# Shaping a minibinder against a Pantoea DUF4942 protein

The target is a DUF4942 domain-containing protein from Pantoea, and the sequence shown may be one domain of it. Its site consists of strands and adjoining loops that mix aromatic, aliphatic and charged side chains.

Target sequence: MFNIVTSNTLLCFLYLNQRKAEVFERGIINVFKGLSWNYKSNSPCKFGEKVIVDGLVQYDRWGFHFRHGRRREQLSDLDRMLNLLDGKPVPENRNDLAVRLDAHISRQHASVFEDTYVEIRYFQKGTGHIIFKRPDLVEEMNDIIARHYPGALPTKQ

The starting design is a 70-residue minibinder that meets the site mainly through two helices.

Starting sequence: SSYSYEELVEDLEIEGDKAMEFLGTDDPEKIAEYNLPDFRRLGVNISLEEFIEAVKVALKRLEEKRKANQ

Co-folded model of the target and the binder:
């Protein structure tokens, strides 16, 4: 794998890789807190099969609208993390989950959106149901969450 | 794709609870009338009467889950 390298070069490489892993895991934790902790029926210590969020959409006489603000950023971050866990490149910002959902809502189609990793259903009160299609990736995220919050022991299920 | 009866009841546990909070009532007919337009947009094509029964099932499951947690 490595050619003969100096110990300083090898140490720098190992340090940078450890920093990348820490940044990635912190990203997973931030997405979890942003999406899951905002609703009482979501588990406080792991992602469930379904995540309930408020404030996803607005509904008026013109139909549904994707709300501006933190939900867009949270969905973009979720999409990035799921792609990276699945061994795929980070989506372009102009073509990520948040942009694709916005396009779906703007066309005023049925209030269910199918995407690679999630299905999203939305309701006139502004609620979103984010349903994960890849339980293996949810398990990987939950393993990271469990290591970060060791006092919140996950129940084996 | 189709919206199964079980998926409908599971989602009605969530949206029925929210409707109870918003409306200030546990009346299944009022909860059904409030929620039905959303579920029509999701492709649920059952009658109002059938939808009311699904709401009743969902609220009963929610109540049972809350008692089991006490």
């Amino acid at each position: 794998m490595f050619n003969i390298v100096t110990s300083n070069t090898l140490l720098c490489f190992l340090y940078l890789n450890q920093r990348k892993a820490e940044v990635f895991e912190r990203g997973i934790i931030n997405v979890f807190k942003g999406l899951s902790w905002n609703y009482k029926s979501n588990s406080p210590c792991k992602f469930g099969e379904k995540v309930i969020v408020d404030g996803l959409v607005q509904y008026d006489r013109w139909g549904f609208h994707f709300r501006h603000g933190r939900r867009r950023e949270q969905l973009s971050d979720l999409d990035r993390m799921l792609n990276l866990l699945d061994g795929k490149p980070v989506p372009e910002n102009r073509n990520d989950l948040a942009v694709r959902l916005d396009a779906h809502i703007s066309r005023q189609h049925a209030s269910v959106f199918e995407d690679t990793y999630v299905e999203i259903r939305y309701f006139q009160k502004g609620t979103g149901h984010i349903i994960f299609k890849r339980p293996d990736l949810v398990e990987e995220m939950n393993d990271i969450i469990a290591r970060h919050y060791p006092g919140a022991l996950p129940t084996k299920q | 794709s189709s919206y199964s009866y079980e998926e409908l009841v599971e989602d009605l546990e969530i949206e029925g609870d929210k409707a109870m909070e918003f409306l200030g009532t546990d009346d299944p007919e009022k909860i059904a009338e409030y929620n039905l337009p959303d579920f029509r947009r999701l492709g649920v094509n059952i009658s109002l009467e059938e939808f009311i029964e699904a709401v009743k099932v969902a609220l009963k499951r929610l109540e049972e889950k809350r008692k089991a947690n006490q």

All structures and binding effects described here are inferred by computation, not observed in experiments. Each step alters the running best, initially the starting design, and is compared with it.

## Step 1: Position 14

What happens with valine in place of Ile14, in the binder's first helix?

Prediction: The design ranks worse and is set aside. Ile14 rests against the target's Ile52 and His129, whereas the variant has no reliable pose. Valine is one carbon smaller and probably fills that space less well.

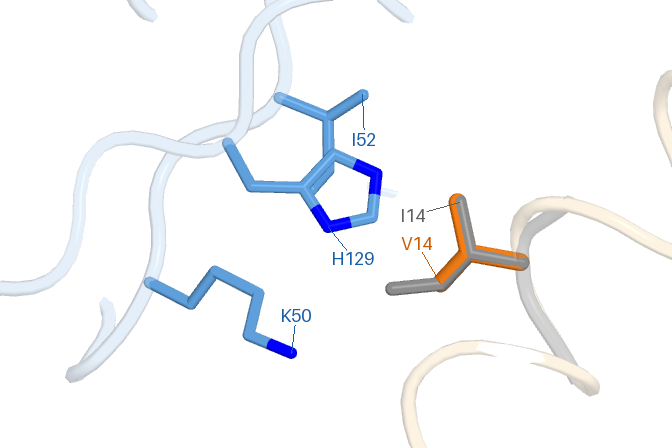
Valine (orange) in place of Ile14 (gray), overlaid on the earlier pose, with target Lys50, Ile52 and His129 (blue). Here and below, any dashes link polar atoms that lie close in one sampled model; the text goes by what most predictions agree on, which may be fewer bonds.

## Step 2: Positions 7 and 34

How does the binder fare with alanine in place of Glu7 and histidine in place of Tyr34?

Prediction: Computed binding goes down, so the starting design stays. Glu7 forms a salt bridge with target Arg121, while Tyr34 touches target Lys125 and makes a backbone hydrogen bond to Gln124. The variant cannot be placed with confidence. Losing the charge pair or shrinking the ring could be responsible.

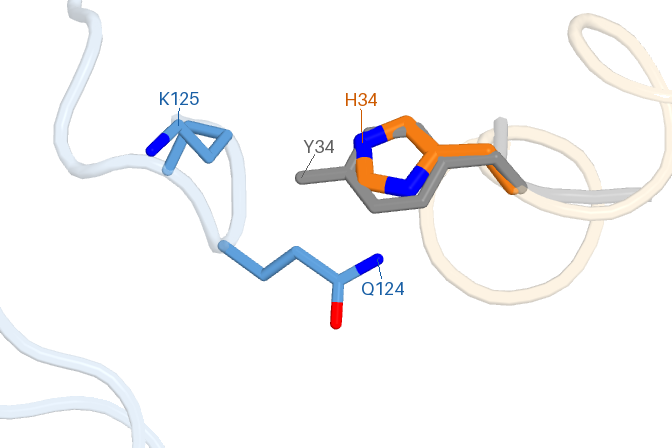
Histidine in place of Tyr34, overlaid near target Gln124 and Lys125.

## Step 3: Positions 18 and 38

What follows from arginine in place of Lys18 and tyrosine in place of Asp38?

Prediction: This is a poorer predicted binder, and neither change is kept. Lys18 hydrogen-bonds to target Tyr39 and touches Thr127; Asp38 lies against target Phe123 and bonds to the backbone of Gln124. Both replacements are bulkier, but without a dependable pose the cause remains unclear.

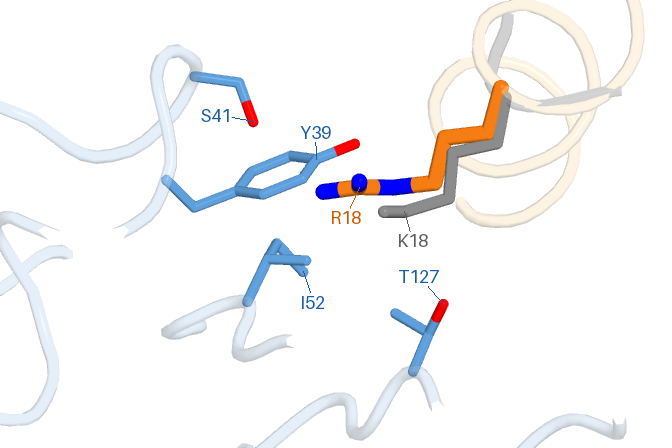
Arginine in place of Lys18, overlaid near target Tyr39 and Thr127.

## Step 4: Positions 2 and 38

What is the effect of asparagine in place of Ser2 and phenylalanine in place of Asp38?

Prediction: The design ranks far better and becomes the running best. Neither residue at loop position 2 makes lasting contact with the target. In the second helix, Phe38 gives up aspartate's hydrogen bond and settles against the target's Tyr59, Phe64 and Gln124. Covering those aromatic rings with a nonpolar side chain plausibly helps, though the changes are not tested separately. Elsewhere, binder Glu10 gains a salt bridge with target Lys50, and binder Arg41 lets go of target Tyr59.

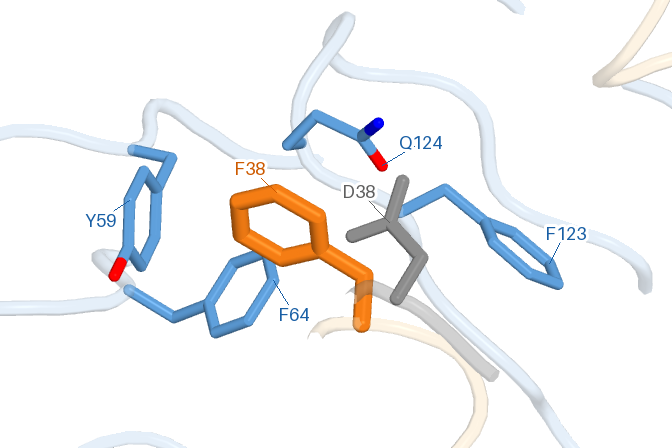
Phenylalanine in place of Asp38, with target Tyr59, Phe64, Phe123 and Gln124.

## Step 5: Positions 15 and 17

Where does the design rank with alanine in place of Glu15 and asparagine in place of Asp17?

Prediction: It ranks far worse and is discarded. Glu15 lies against target Phe123 and hydrogen-bonds to Thr127 and His129, while Asp17 pairs with target Lys40. No trustworthy pose emerges, perhaps because removing these carboxylates loosens the first helix's hold.

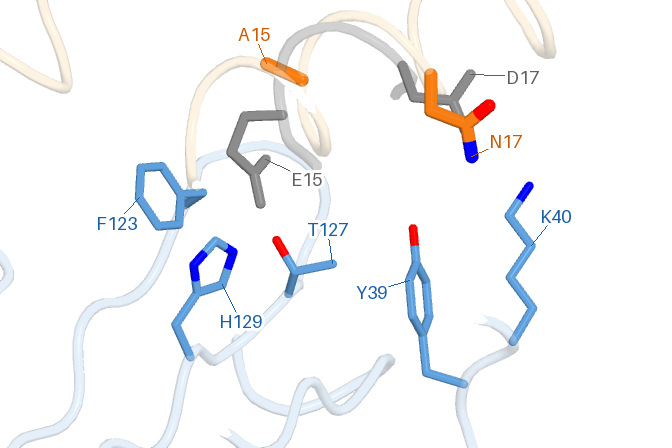
Alanine in place of Glu15 and asparagine in place of Asp17, overlaid near target Lys40, Thr127 and His129.

## Step 6: Positions 7 and 35

What about methionine in place of Glu7 and leucine in place of Asn35?

Prediction: Predicted affinity falls sharply, and the running best stands. Glu7 pairs with target Arg121, and Asn35 hydrogen-bonds to target Gln124. Nonpolar side chains cannot reproduce these interactions, which may be why the variant's placement is uncertain.

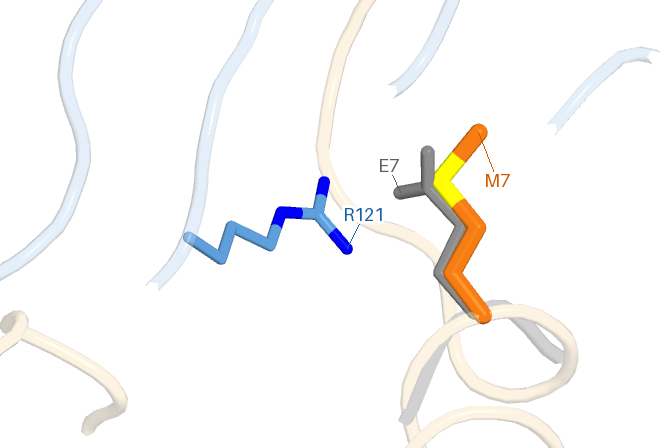
Methionine in place of Glu7, overlaid near target Arg121.

## Step 7: Position 18

How does glutamate in place of Lys18 affect the design?

Prediction: Computed binding goes down steeply, and the change is dropped. Lys18 runs along the target's Tyr39, Lys125 and Thr127 and forms a salt bridge with its Asp54. The variant lacks a reliable pose; reversing the charge probably turns that attraction into repulsion.

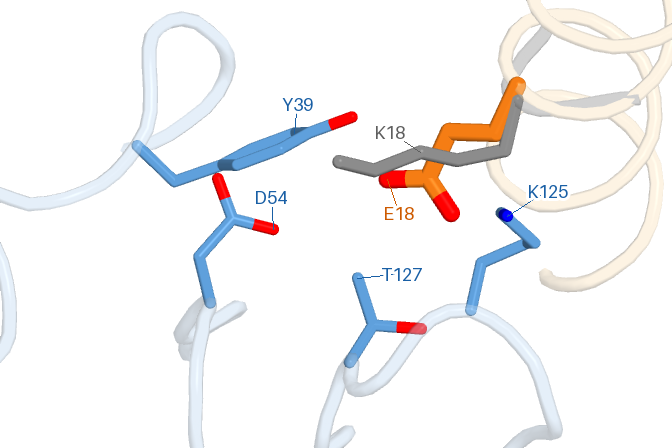
Glutamate in place of Lys18, overlaid near target Tyr39, Asp54 and Lys125.

## Step 8: Positions 10 and 15

What comes of glutamine in place of Glu10 and phenylalanine in place of Glu15?

Prediction: The variant is a much poorer predicted binder and is not kept. Glutamine lacks the charge that pairs Glu10 with target Lys50, and a phenyl ring cannot supply Glu15's hydrogen bonds to target Thr127 and His129. With the pose unresolved, either loss could matter.

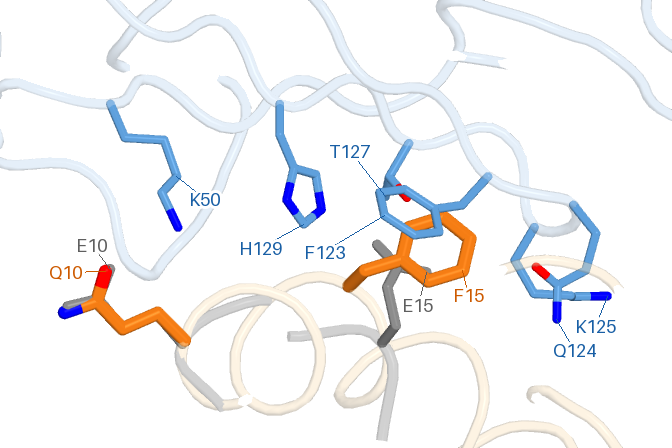
Glutamine in place of Glu10 and phenylalanine in place of Glu15, overlaid near target Lys50, Phe123 and His129.

## Step 9: Positions 11 and 15

How do glutamate in place of Asp11 and valine in place of Glu15 perform?

Prediction: Together they rank far worse and are abandoned. Asp11 bridges the target's Lys50 and Arg121 and hydrogen-bonds to its His129. A longer acid may overshoot that arrangement, and valine lacks Glu15's polar tip, but there is no dependable pose to check either idea.

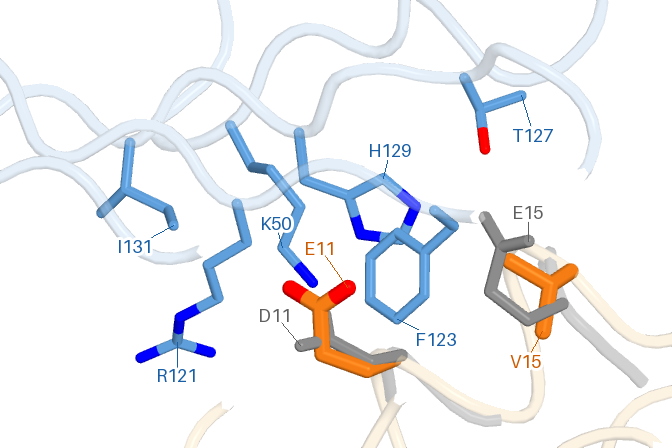
Glutamate in place of Asp11 and valine in place of Glu15, overlaid near target Lys50, Arg121 and His129.

## Step 10: Positions 13 and 38

What happens with methionine in place of Glu13 and aspartate in place of Phe38?

Prediction: Predicted affinity falls, so both changes are dropped. Position 13 has no persistent target contact either way. Asp38 recovers its hydrogen bond to the backbone of target Gln124 but leaves the target's Tyr59 and Phe64. Alongside step 4, this suggests that aromatic packing is worth more here than the hydrogen bond.

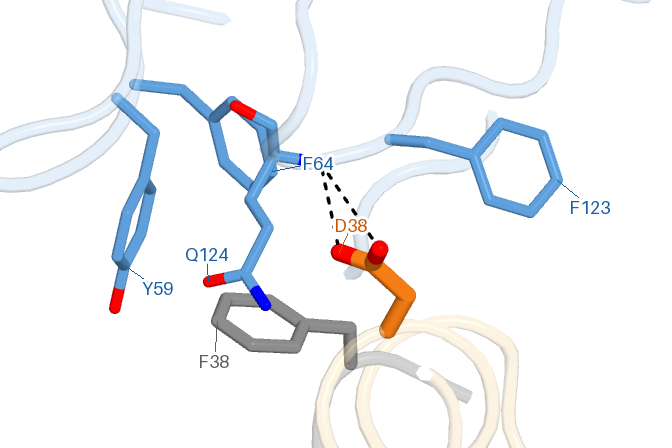
Aspartate in place of Phe38, with target Tyr59, Phe64, Phe123 and Gln124.

## Step 11: Positions 10 and 41

How does the binder fare with serine in place of Glu10 and asparagine in place of Arg41?

Prediction: Computed binding goes up, and both changes carry forward. Ser10 exchanges the salt bridge with target Lys50 for hydrogen bonding to it, partly through backbone. Arg41 touches target Phe64 and bonds to the backbones of Gln108 and Ser111, whereas Asn41 hydrogen-bonds only to Ser111. Short polar side chains may cost less to hold still, though neither change can be credited alone.

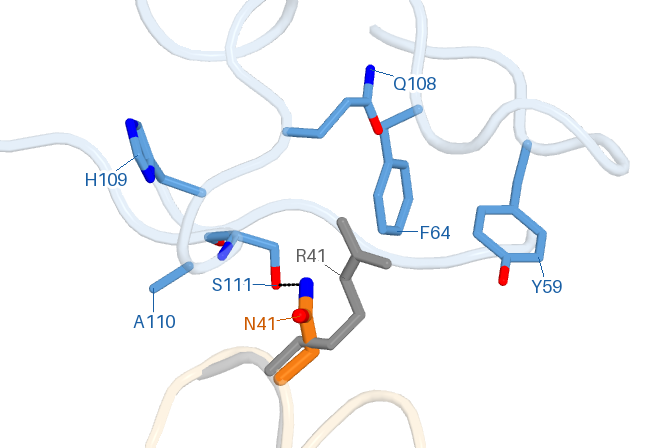
Asparagine in place of Arg41, with target Phe64, Gln108 and Ser111.

## Step 12: Positions 35 and 42

What follows from aspartate in place of Asn35 and glutamate in place of Leu42?

Prediction: The design ranks far worse, leaving the running best as it is. Asn35 bonds to target Gln124, and Leu42 nestles among the target's Ser111, Val112, Arg121 and Phe123. No convincing pose is found. Burying a charge beside valine and phenylalanine is probably costly, although Asp35 may contribute too.

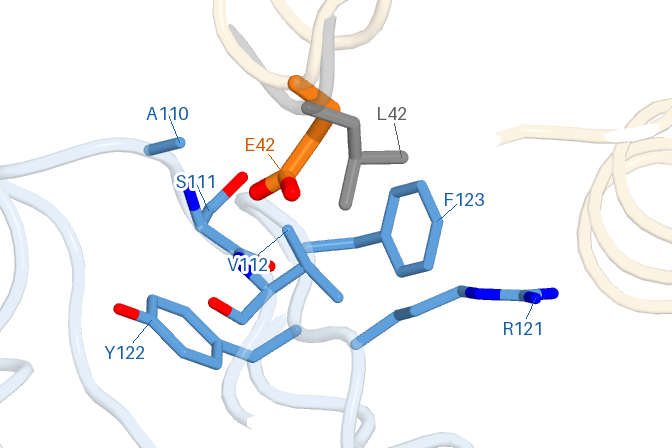
Glutamate in place of Leu42, overlaid near target Val112, Arg121 and Phe123.

## Step 13: Positions 15 and 35

What is the effect of aspartate in place of Glu15 and phenylalanine in place of Asn35?

Prediction: There is a large fall in predicted affinity, and neither change survives. The pose is uncertain, but the shorter acid may fail to reach Glu15's target partners, Thr127 and His129. Phenylalanine's ring also cannot replace Asn35's hydrogen bond to target Gln124.

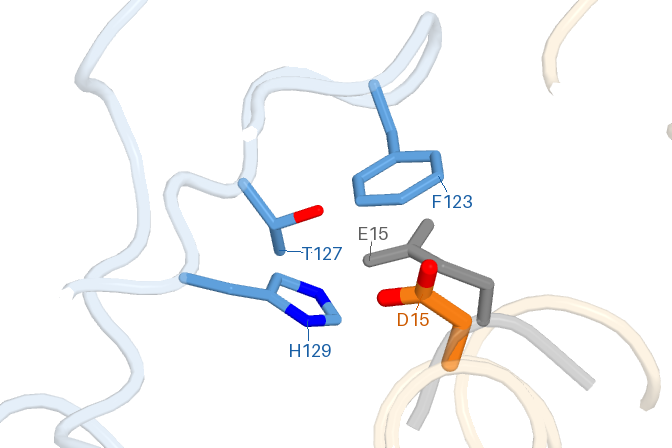
Aspartate in place of Glu15, overlaid near target Phe123, Thr127 and His129.

## Step 14: Positions 3 and 35

What about histidine in place of Tyr3 and serine in place of Asn35?

Prediction: A far poorer predicted binder results, and it is set aside. Tyr3, in a loop, leans on target Arg121, while Asn35 bonds to target Gln124. Both replacements are polar but smaller, so lost reach might explain why the variant cannot be placed reliably.

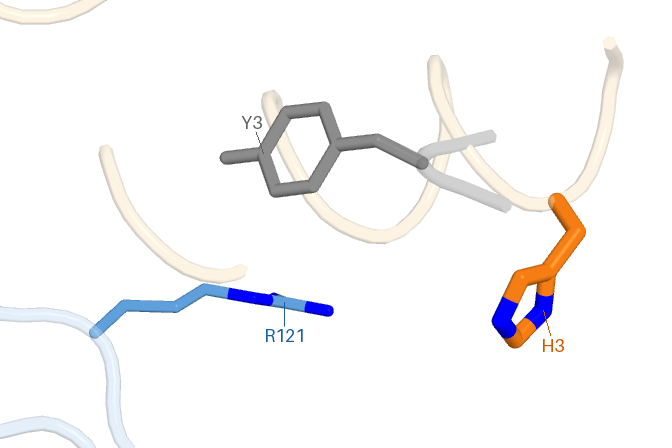
Histidine in place of Tyr3, overlaid near target Arg121.

## Step 15: Positions 3 and 42

Where does the design rank with aspartate in place of Tyr3 and alanine in place of Leu42?

Prediction: It ranks much worse and is discarded. Tyr3 covers part of target Arg121, and Leu42 fits against target Val112 and Phe123. Both changes strip away packing surface, a plausible reason that no clear pose emerges.

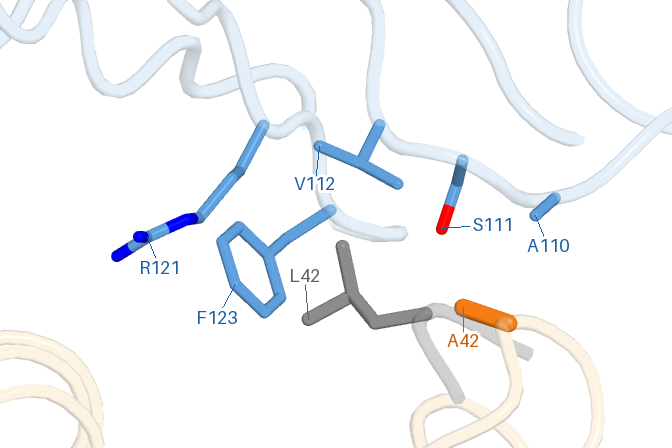
Alanine in place of Leu42, overlaid near target Val112, Arg121 and Phe123.

## Step 16: Position 17

How does glutamate in place of Asp17 affect the design?

Prediction: Predicted affinity rises, making this the running best. Both acids form a salt bridge with target Lys40, so the contacts alone do not explain the gain. The extra methylene may let the charges meet with less strain.

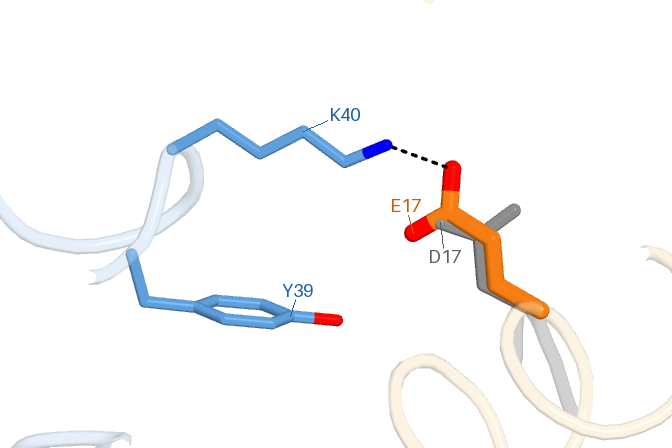
Glutamate in place of Asp17, with target Tyr39 and Lys40.

## Step 17: Positions 14 and 39

What comes of leucine in place of Ile14 and tyrosine in place of the binder's Phe39?

Prediction: Computed binding goes down a long way, and both changes are dropped. Ile14 fits among the target's Tyr39, Ile52 and His129, while binder Phe39 meets target Phe123. The variant has no dependable pose. Altered branching or an added hydroxyl may disturb closely fitted surfaces.

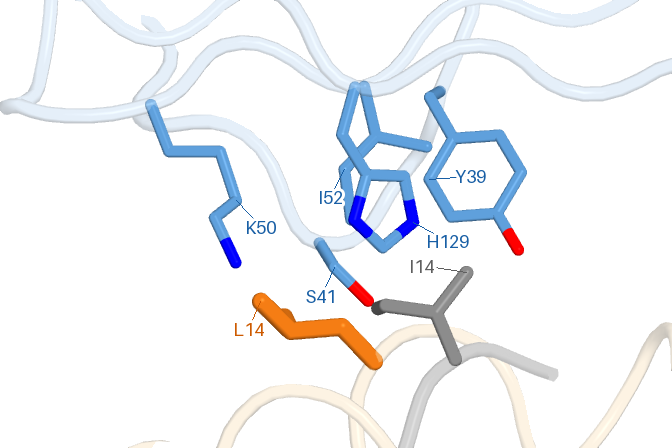
Leucine in place of Ile14, with target Tyr39, Ile52 and His129.

## Step 18: Positions 38 and 41

How do glutamate in place of Phe38 and histidine in place of Asn41 perform?

Prediction: The pair ranks far worse and is not kept. Glutamate puts a charge where Phe38 meets target Tyr59 and Phe64. Histidine may crowd target Ser111, to which Asn41 now bonds through both side chain and backbone. Neither explanation can be confirmed, as the pose is unresolved.

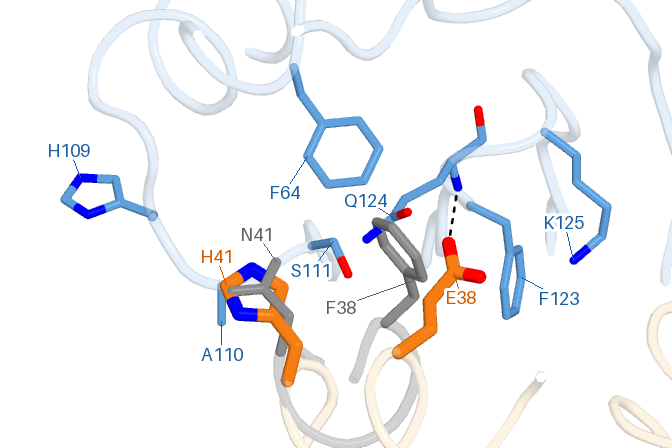
Glutamate in place of Phe38 and histidine in place of Asn41, with target Phe64, Ser111 and Gln124.

## Step 19: Position 41

What happens with threonine in place of Asn41?

Prediction: Predicted affinity falls steeply, so Asn41 stays. Thr41 still hydrogen-bonds to target Ser111 but loses the backbone-to-backbone bond, while binder Leu42 gains contact with target Arg121. Threonine branches close to the main chain and may disfavor the local shape that the backbone pairing needs.

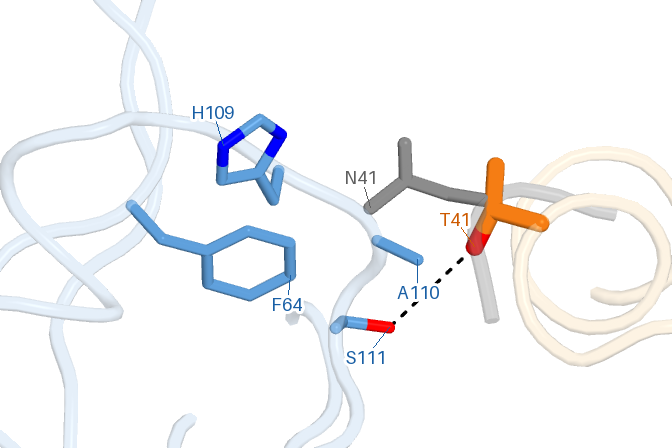
Threonine in place of Asn41, with target Phe64, His109 and Ser111.

## The overall best and what the target wants

The design from step 16 is the overall best. It carries Asn2, Ser10, Glu17, Phe38 and Asn41, ranks far better than the start, and has a confidently predicted interface.

Final sequence: SNYSYEELVSDLEIEGEKAMEFLGTDDPEKIAEYNLPFFRNLGVNISLEEFIEAVKVALKRLEEKRKANQ

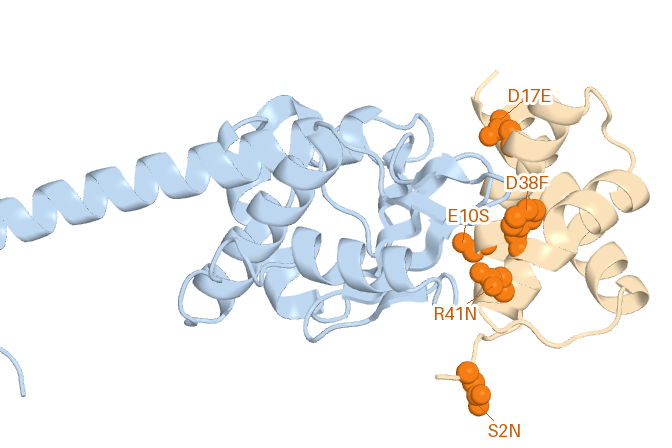
The whole final complex, with the target pale blue, the binder pale orange and side chains that differ from the start as orange spheres.

On the binder's first helix, the predictions favor isoleucine at 14, surrounded by well-matched polar groups. Binder Asp11 sits between target Lys50 and Arg121, binder Glu15 reaches target Thr127 and His129, and binder Lys18 pairs with target Asp54. Glutamate is preferred to aspartate at 17, opposite target Lys40, and serine serves at 10.

On the second helix, they favor phenylalanine at 38 against target Tyr59 and Phe64, with nonpolar Phe39 and Leu42 around target Phe123. Asparagines at 35 and 41 supply hydrogen bonds to target Gln124 and Ser111. Outside the helices, binder Tyr3 rests on target Arg121.

The clearest things to avoid, each tested alone, are valine at 14, glutamate at 18 and threonine at 41. Paired changes argue more tentatively against acids at 38 or 42 and against replacing the binder's Tyr3, Glu7, Glu15, Asn35 or Leu42. Even among chemically similar side chains, length and branching matter to predicted binding at this site.